User: The target is a thioredoxin-like fold domain-containing protein from Betaproteobacteria. Where does the minibinder sit on it?

Target: MAHRKPSLVHPIDESDHALGSPDAPIAVVEYADFECPYCAEAAPGIRLMLARYGGQVRYAFRHFPLEDVHPHALAAAEASECAAAQGQFWPMHDLLYRRQGKLTRTDLNGYAREVGLEAKRFEREMNGQAYVEKIREQYRVGRQSRVRSTPGIFVNGQLLDVAFDLQVLYDAIDAAS

Starting binder: MSAVELNLLMLKGFSKEEAIEIAKEYLKPFYSEEEFRKALNRLVEEGEIEESREEFEELIEFLYR

Structure prediction before any mutation:
Amino acid sequence: MAHRKPSLVHPIDESDHALGSPDAPIAVVEYADFECPYCAEAAPGIRLMLARYGGQVRYAFRHFPLEDVHPHALAAAEASECAAAQGQFWPMHDLLYRRQGKLTRTDLNGYAREVGLEAKRFEREMNGQAYVEKIREQYRVGRQSRVRSTPGIFVNGQLLDVAFDLQVLYDAIDAAS
Amino acid sequence: MSAVELNLLMLKGFSKEEAIEIAKEYLKPFYSEEEFRKALNRLVEEGEIEESREEFEELIEFLYR
Repeated sequence: MAHRKPSLVHPIDESDHALGSPDAPIAVVEYADFECPYCAEAAPGIRLMLARYGGQVRYAFRHFPLEDVHPHALAAAEASECAAAQGQFWPMHDLLYRRQGKLTRTDLNGYAREVGLEAKRFEREMNGQAYVEKIREQYRVGRQSRVRSTPGIFVNGQLLDVAFDLQVLYDAIDAAS
Repeated sequence: MSAVELNLLMLKGFSKEEAIEIAKEYLKPFYSEEEFRKALNRLVEEGEIEESREEFEELIEFLYR
């Protein structure tokens, strides 16, 4: 018996880390893990997508750390939120993927300096896990939205039906255009 | 089609100068010269790139000079 297709539980809102036009007719939401090689592979394609489609797409990044298999994923997600608190989410996001093989706490401290974060605030917020509740809530909501692996990508609220396939993403955007 | 191949093809929608800047900022940090050349060769073999091959070869040389 056919059953309900996976759909995004929580649409893009003002609390999301988003790129693209707020008025864009097409919403792309990614649930991702900074230690996932497929997510790192998707990142340049997503930026090209944004450059190509201009004001037609609004993209949001959401956390989905696979802590059972990726030992540094949670800390990397926390580092990105510490950076976000200081206005540097996207520079840190990009750096974490570009240097995905180096995500120890020592590495993350270096990245915080590279993107210009105040070091004492970064260290305090990392040590206190200031943003872990937000990250794990996004993981839980991603699970509710039927994300099972990363990247989990939604186009206009519909989860793409393959593990990772940039051609499927581009085709879905073209079809929605 | 691999992610590298698709991303290289997506550059066709831009001017030469724009494609170079976009590739330098968003693709080069993620891909080696070898990966780009392998992708270009595959796209040519598959018939996805014919007339613009030289432009892509020049782009790759610029990125990795």

Reply: On a mostly helical surface spanning the target's Ala40 to Arg52, Asp94 to Arg98 and Asp165 to Tyr170. All structures and outcomes here are computed, not measured.

User: The starting binder is our reference. Its Tyr31, in a loop, rests on the target's Pro44. Should Y31F be considered a gain-of-binding mutant?

Reply: No, it is predicted to lose binding, and gets no reliable placement. Only a hydroxyl is removed, and the contacts don't explain why that matters.

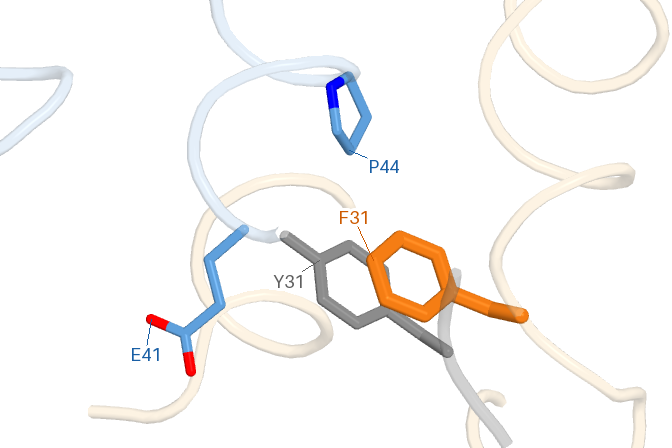
Y31F near the target's Glu41 and Pro44, with the old side chain gray, the new one orange and target residues blue. The close-ups each come from a single predicted structure, whose polar contacts are dashed; the text goes by what most predictions agree on, which may be fewer bonds.

User: Phe30, in the binder's second helix, lies against the target's Ala43, Pro44, Tyr97 and Arg98. Does F30K bind more tightly than the reference?

Reply: No, predicted binding is far weaker, with no dependable pose. Lysine probably cannot replace the ring's broad packing, and it brings positive charge toward Arg98.

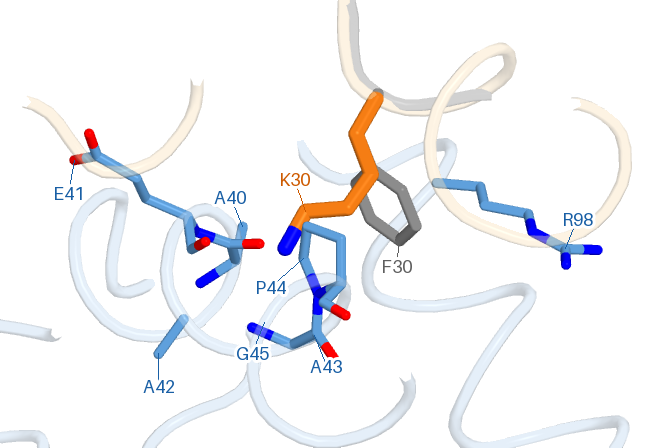
F30K overlaid on the earlier pose, with the target's Ala43, Pro44 and Arg98.

User: Asn7, in the binder's first helix, touches the target's Leu48. Is N7Q a stronger or weaker binder?

Reply: Weaker, by prediction. The swap lengthens the amide side chain by one carbon, but the docking is too uncertain to show a cause.

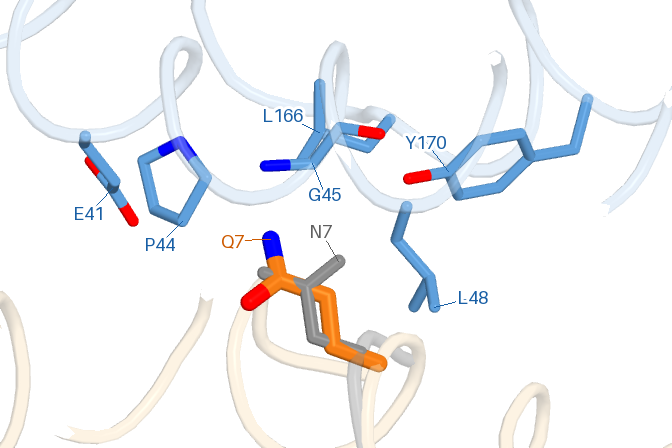
N7Q near the target's Pro44, Gly45 and Leu48.

User: The binder's Leu6, also in the first helix, contacts the target's Leu166. Does L6I gain binding?

Reply: No, the predicted effect is neutral. Isoleucine also reaches Leu166, so these equally sized hydrophobes seem to do the same job. The reference stays.

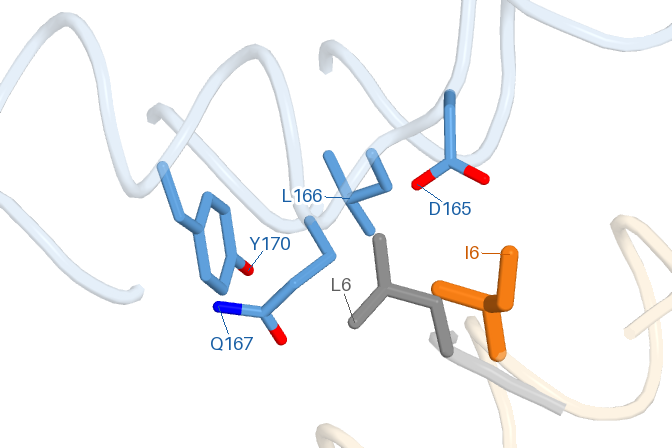
L6I beside the target's Asp165, Leu166 and Gln167.

User: Next come L6R, F14I and F30Y together. Leu6 and Phe30 sit as before, and the binder's loop residue Phe14 covers the target's Ala51 and Arg52. Is binding tighter?

Reply: No, it is modelled as weaker. With three swaps and no trustworthy pose, the loss cannot be assigned to any one.

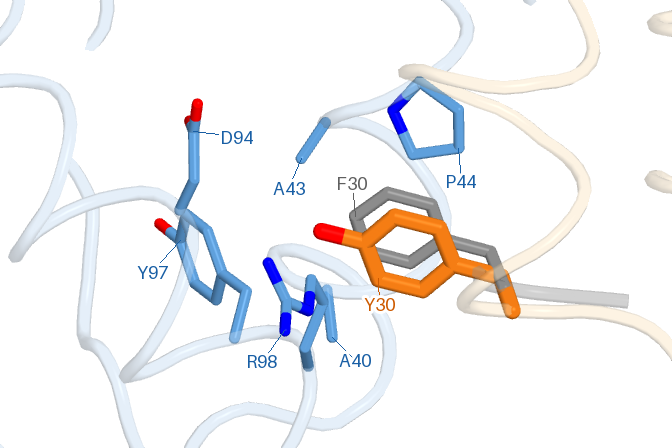
F30Y, one of the three swaps, near the target's Pro44, Tyr97 and Arg98.

User: F30W enlarges the ring that meets the target's Ala43, Pro44, Tyr97 and Arg98. Stronger or weaker?

Reply: Stronger in the prediction, so this mutant becomes the reference. Tryptophan keeps those partners and adds the target's Asp94. Its double ring probably fills more of the space between the two target helices.

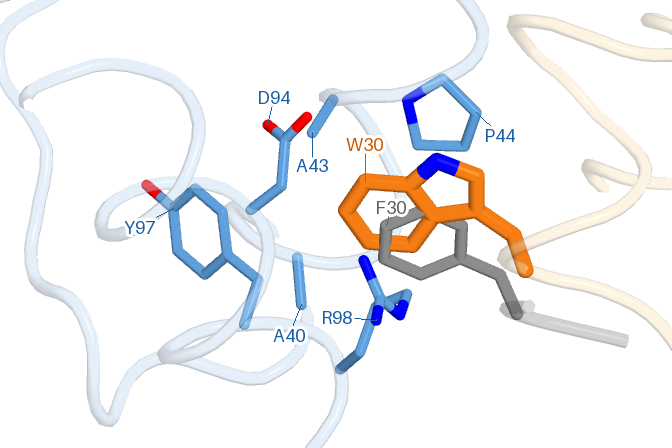
F30W among the target's Ala43, Pro44, Asp94, Tyr97 and Arg98.

User: Tyr26, in the binder's second helix, leans on the target's Arg47. Is Y26I a gain-of-binding mutant?

Reply: Yes, it is predicted to gain, and the swap joins the reference. Isoleucine still meets Arg47, so the contacts offer little explanation. A compact hydrophobe may fit better along arginine's carbon stem.

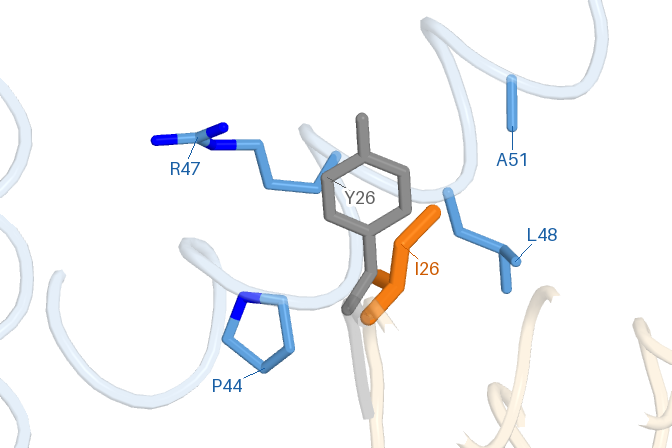
Y26I near the target's Pro44, Arg47, Leu48 and Ala51.

User: In that helix, the backbone of Pro29 now hydrogen-bonds to the target's Arg98. Does P29R bind more tightly?

Reply: No, computed binding is much weaker. The new arginine keeps the hydrogen bond and forms a salt bridge with the target's Asp94, but sits close to the positive Arg98. Repulsion may contribute, as may losing proline's constraint on the backbone.

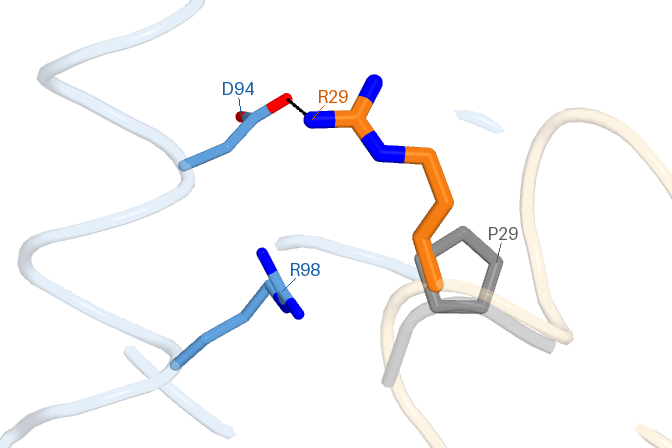
P29R beside the target's Asp94 and Arg98.

User: Now L6R, F14Y and W30Y. On the target, Leu6 touches Leu166, Phe14 touches Leu48, Ala51 and Arg52, and Trp30 spans Ala43, Pro44, Asp94, Tyr97 and Arg98. Is this mutant stronger or weaker?

Reply: It is predicted to be stronger, and all three swaps carry forward. Arg6 forms a salt bridge with the target's Asp165, and both packs against and hydrogen-bonds to Gln167. Tyr14 only grazes Ala51 and Arg52, while Tyr30 loses Asp94 and Tyr97. The binder's Met10 picks up Leu48 and Arg52, and its Ile26 picks up Pro44.

The charge pair is a plausible cause, but it isn't isolated. Arg6 and Tyr30 also appear in the earlier, weaker triple, so context seems to matter.

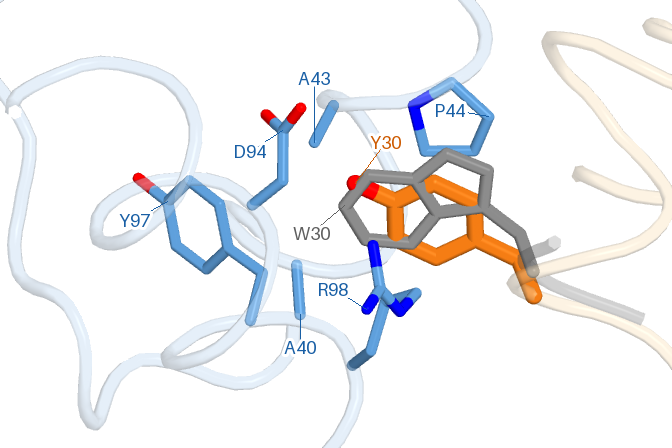
W30Y, one of the three swaps, with the target's Ala43, Pro44, Asp94, Tyr97 and Arg98.

User: The binder's Tyr30 contacts the target's Ala43, Pro44 and Arg98. Does swapping it back, Y30W, gain binding?

Reply: Yes, a gain is predicted, making this the reference. Tryptophan recovers Asp94 and Tyr97. The binder's Met10 trades Leu48 and Arg52 for Leu166 and Gln167, and Arg6 loses its hydrogen bond to Gln167. The larger ring again seems to fit better, which suggests the previous mutant improved despite Tyr30.

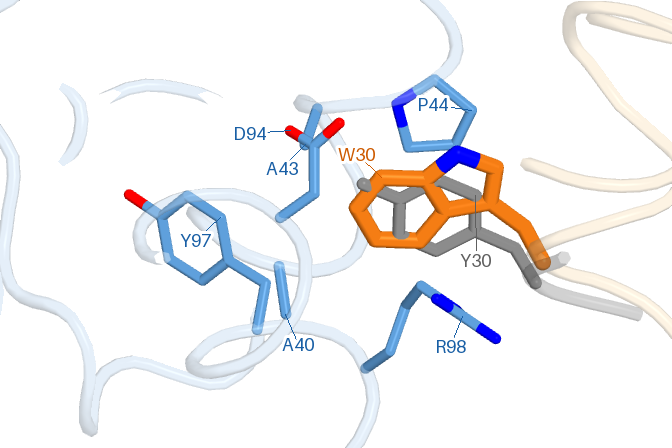
Y30W among the target's Ala43, Pro44, Asp94, Tyr97 and Arg98.

User: Met10, in the binder's first helix, now nestles against the target's Leu166, Gln167 and Tyr170. Does M10L bind more tightly than the reference?

Reply: No, it is expected to bind far more weakly. Leucine keeps Leu166 and Tyr170, but neither it nor the binder's Arg6 packs against Gln167. Methionine's longer, flexible chain probably reaches where a branched one cannot.

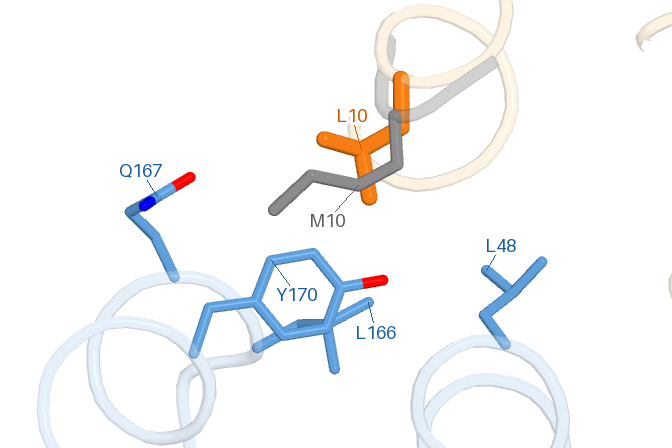
M10L near the target's Leu166, Gln167 and Tyr170.

User: The binder's Asn7 still touches the target's Leu48. Is N7Q stronger or weaker on this reference?

Reply: Neither, it is predicted to be about on par, and Asn7 stays. Glutamine hydrogen-bonds to the backbone of the target's Glu41 and contacts Pro44, Gly45 and Leu48, while the binder's Ala3 meets Glu41. The added contacts bring no evident benefit. Given the earlier loss, tolerance for this swap seems to depend on the rest of the binder.

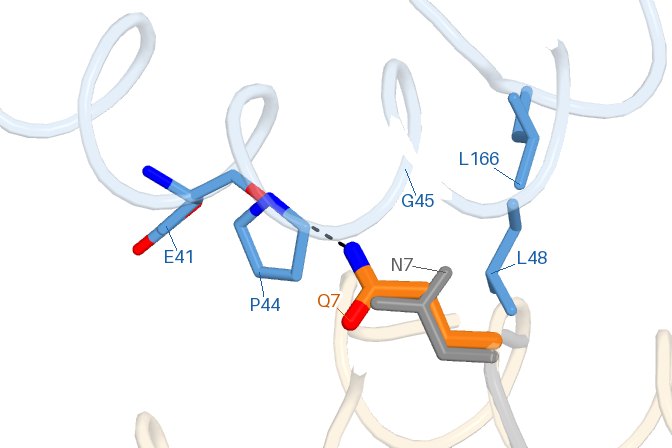
N7Q with the target's Glu41, Pro44, Gly45 and Leu48.

User: Take R6E, L27F and Y31T. Arg6 pairs with the target's Asp165 and lies on Leu166 and Gln167, Leu27 in the second helix meets Leu48, and Tyr31 brushes Pro44. Is that a gain of binding?

Reply: No, a large loss is predicted, with no credible pose. Glutamate would face the like-charged Asp165, though the other two swaps may share the blame.

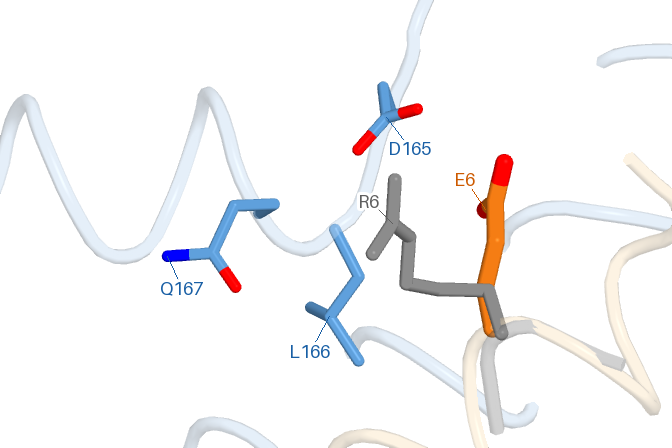
R6E, one of the three swaps, overlaid on the earlier pose by the target's Asp165, Leu166 and Gln167.

User: W30E replaces the binder's ring lying on the target's Ala43, Pro44, Asp94, Tyr97 and Arg98. Is binding tighter?

Reply: No, it is modelled as far weaker, and the placement is unreliable. Since lysine also fares badly here, the likely need is a broad ring, which neither charge supplies.

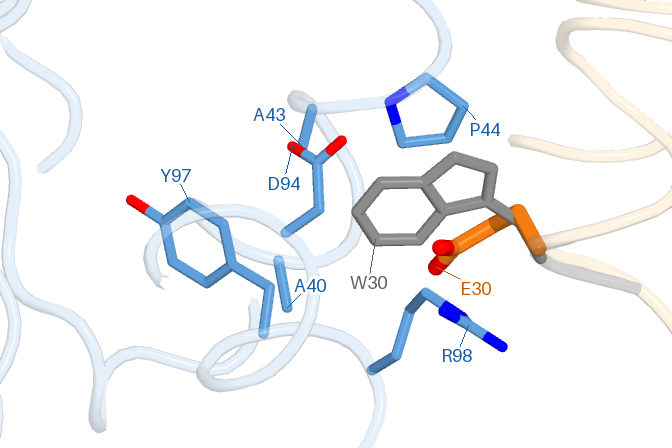
W30E overlaid on the earlier pose, with the target's Pro44, Asp94, Tyr97 and Arg98.

User: What about N7A, Y14K and Y31F? Asn7 contacts the target's Leu48, Tyr14 skims Leu48, Ala51 and Arg52, and Tyr31 skims Pro44. Stronger or weaker?

Reply: Much weaker by prediction, with no convincing pose. Y31F is unfavorable alone in the starting binder, and lysine could repel Arg52, but the effects cannot be separated.

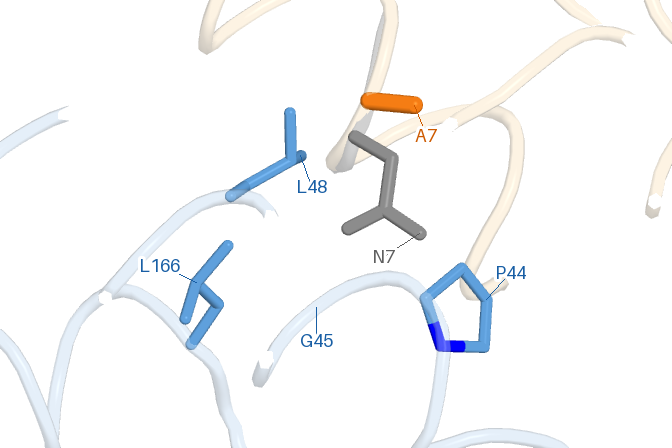
N7A, one of the three swaps, overlaid on the earlier pose near the target's Pro44, Gly45 and Leu48.

User: I22V, I26Y and P29M all fall in the binder's second helix. Ile22 grazes the target's Leu48, Ile26 rests on Arg47 and Leu48, and Pro29's backbone bonds to Arg98. Does this mutant gain binding?

Reply: No, it is predicted to lose heavily. Val22 meets Ala51, and Tyr26 meets Arg47 and Ala51, both without Leu48. Met29 keeps the hydrogen bond and contacts Asp94 and Arg98. Undoing Y26I may cost something, as may removing proline, this time without adding a charge, but no swap is isolated.

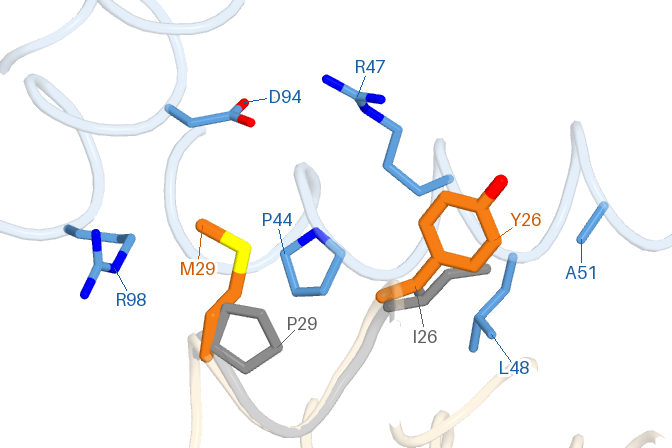
I26Y and P29M near the target's Arg47, Leu48, Ala51, Asp94 and Arg98.

User: N7M replaces the binder's amide beside the target's Leu48. Does it bind more tightly?

Reply: No, predicted binding is far weaker. Methionine touches Gly45 and Leu48, while the binder's Arg6 stops packing on Gln167. A long nonpolar chain here may nudge the first helix out of place.

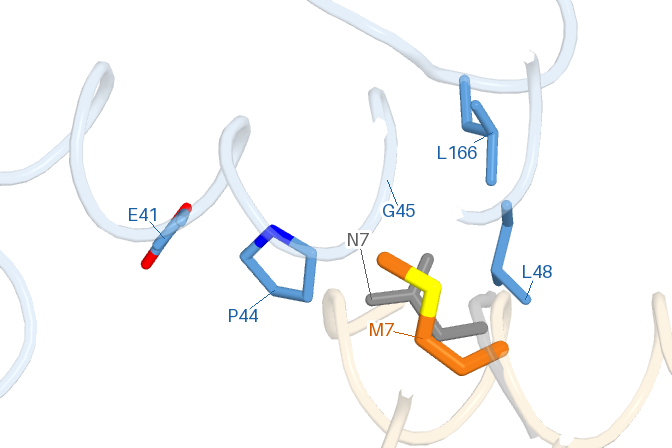
N7M near the target's Glu41, Pro44, Gly45 and Leu48.

User: Which design is best overall?

Reply: The one carrying L6R, F14Y, Y26I and F30W. It is predicted to bind far better than the start, with a confidently modelled interface.

Final binder: MSAVERNLLMLKGYSKEEAIEIAKEILKPWYSEEEFRKALNRLVEEGEIEESREEFEELIEFLYR

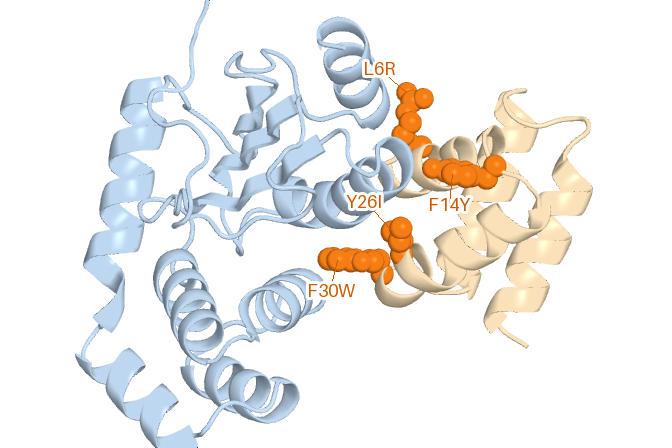
The final complex, with the target pale blue, the binder pale orange and side chains changed from the start as orange spheres.

User: What does this target want from a binder?

Reply: The predictions favor a large aromatic at binder position 30, with tryptophan the best tried, spanning the target's Ala43, Pro44, Asp94, Tyr97 and Arg98. They also favor methionine at 10 against Leu166, Gln167 and Tyr170, and compact isoleucine at 26 by Arg47 and Leu48. The binder's Leu27 and small, polar Asn7 also cover Leu48, while Pro29 offers its backbone to Arg98. Arg6 complements Asp165, although its benefit is never separated from that of Tyr14.

They disfavor either charge at 30, leucine at 10, methionine at 7, arginine at 29 and phenylalanine at 31. Glutamate at 6 is suspect too, though it appears only alongside other swaps.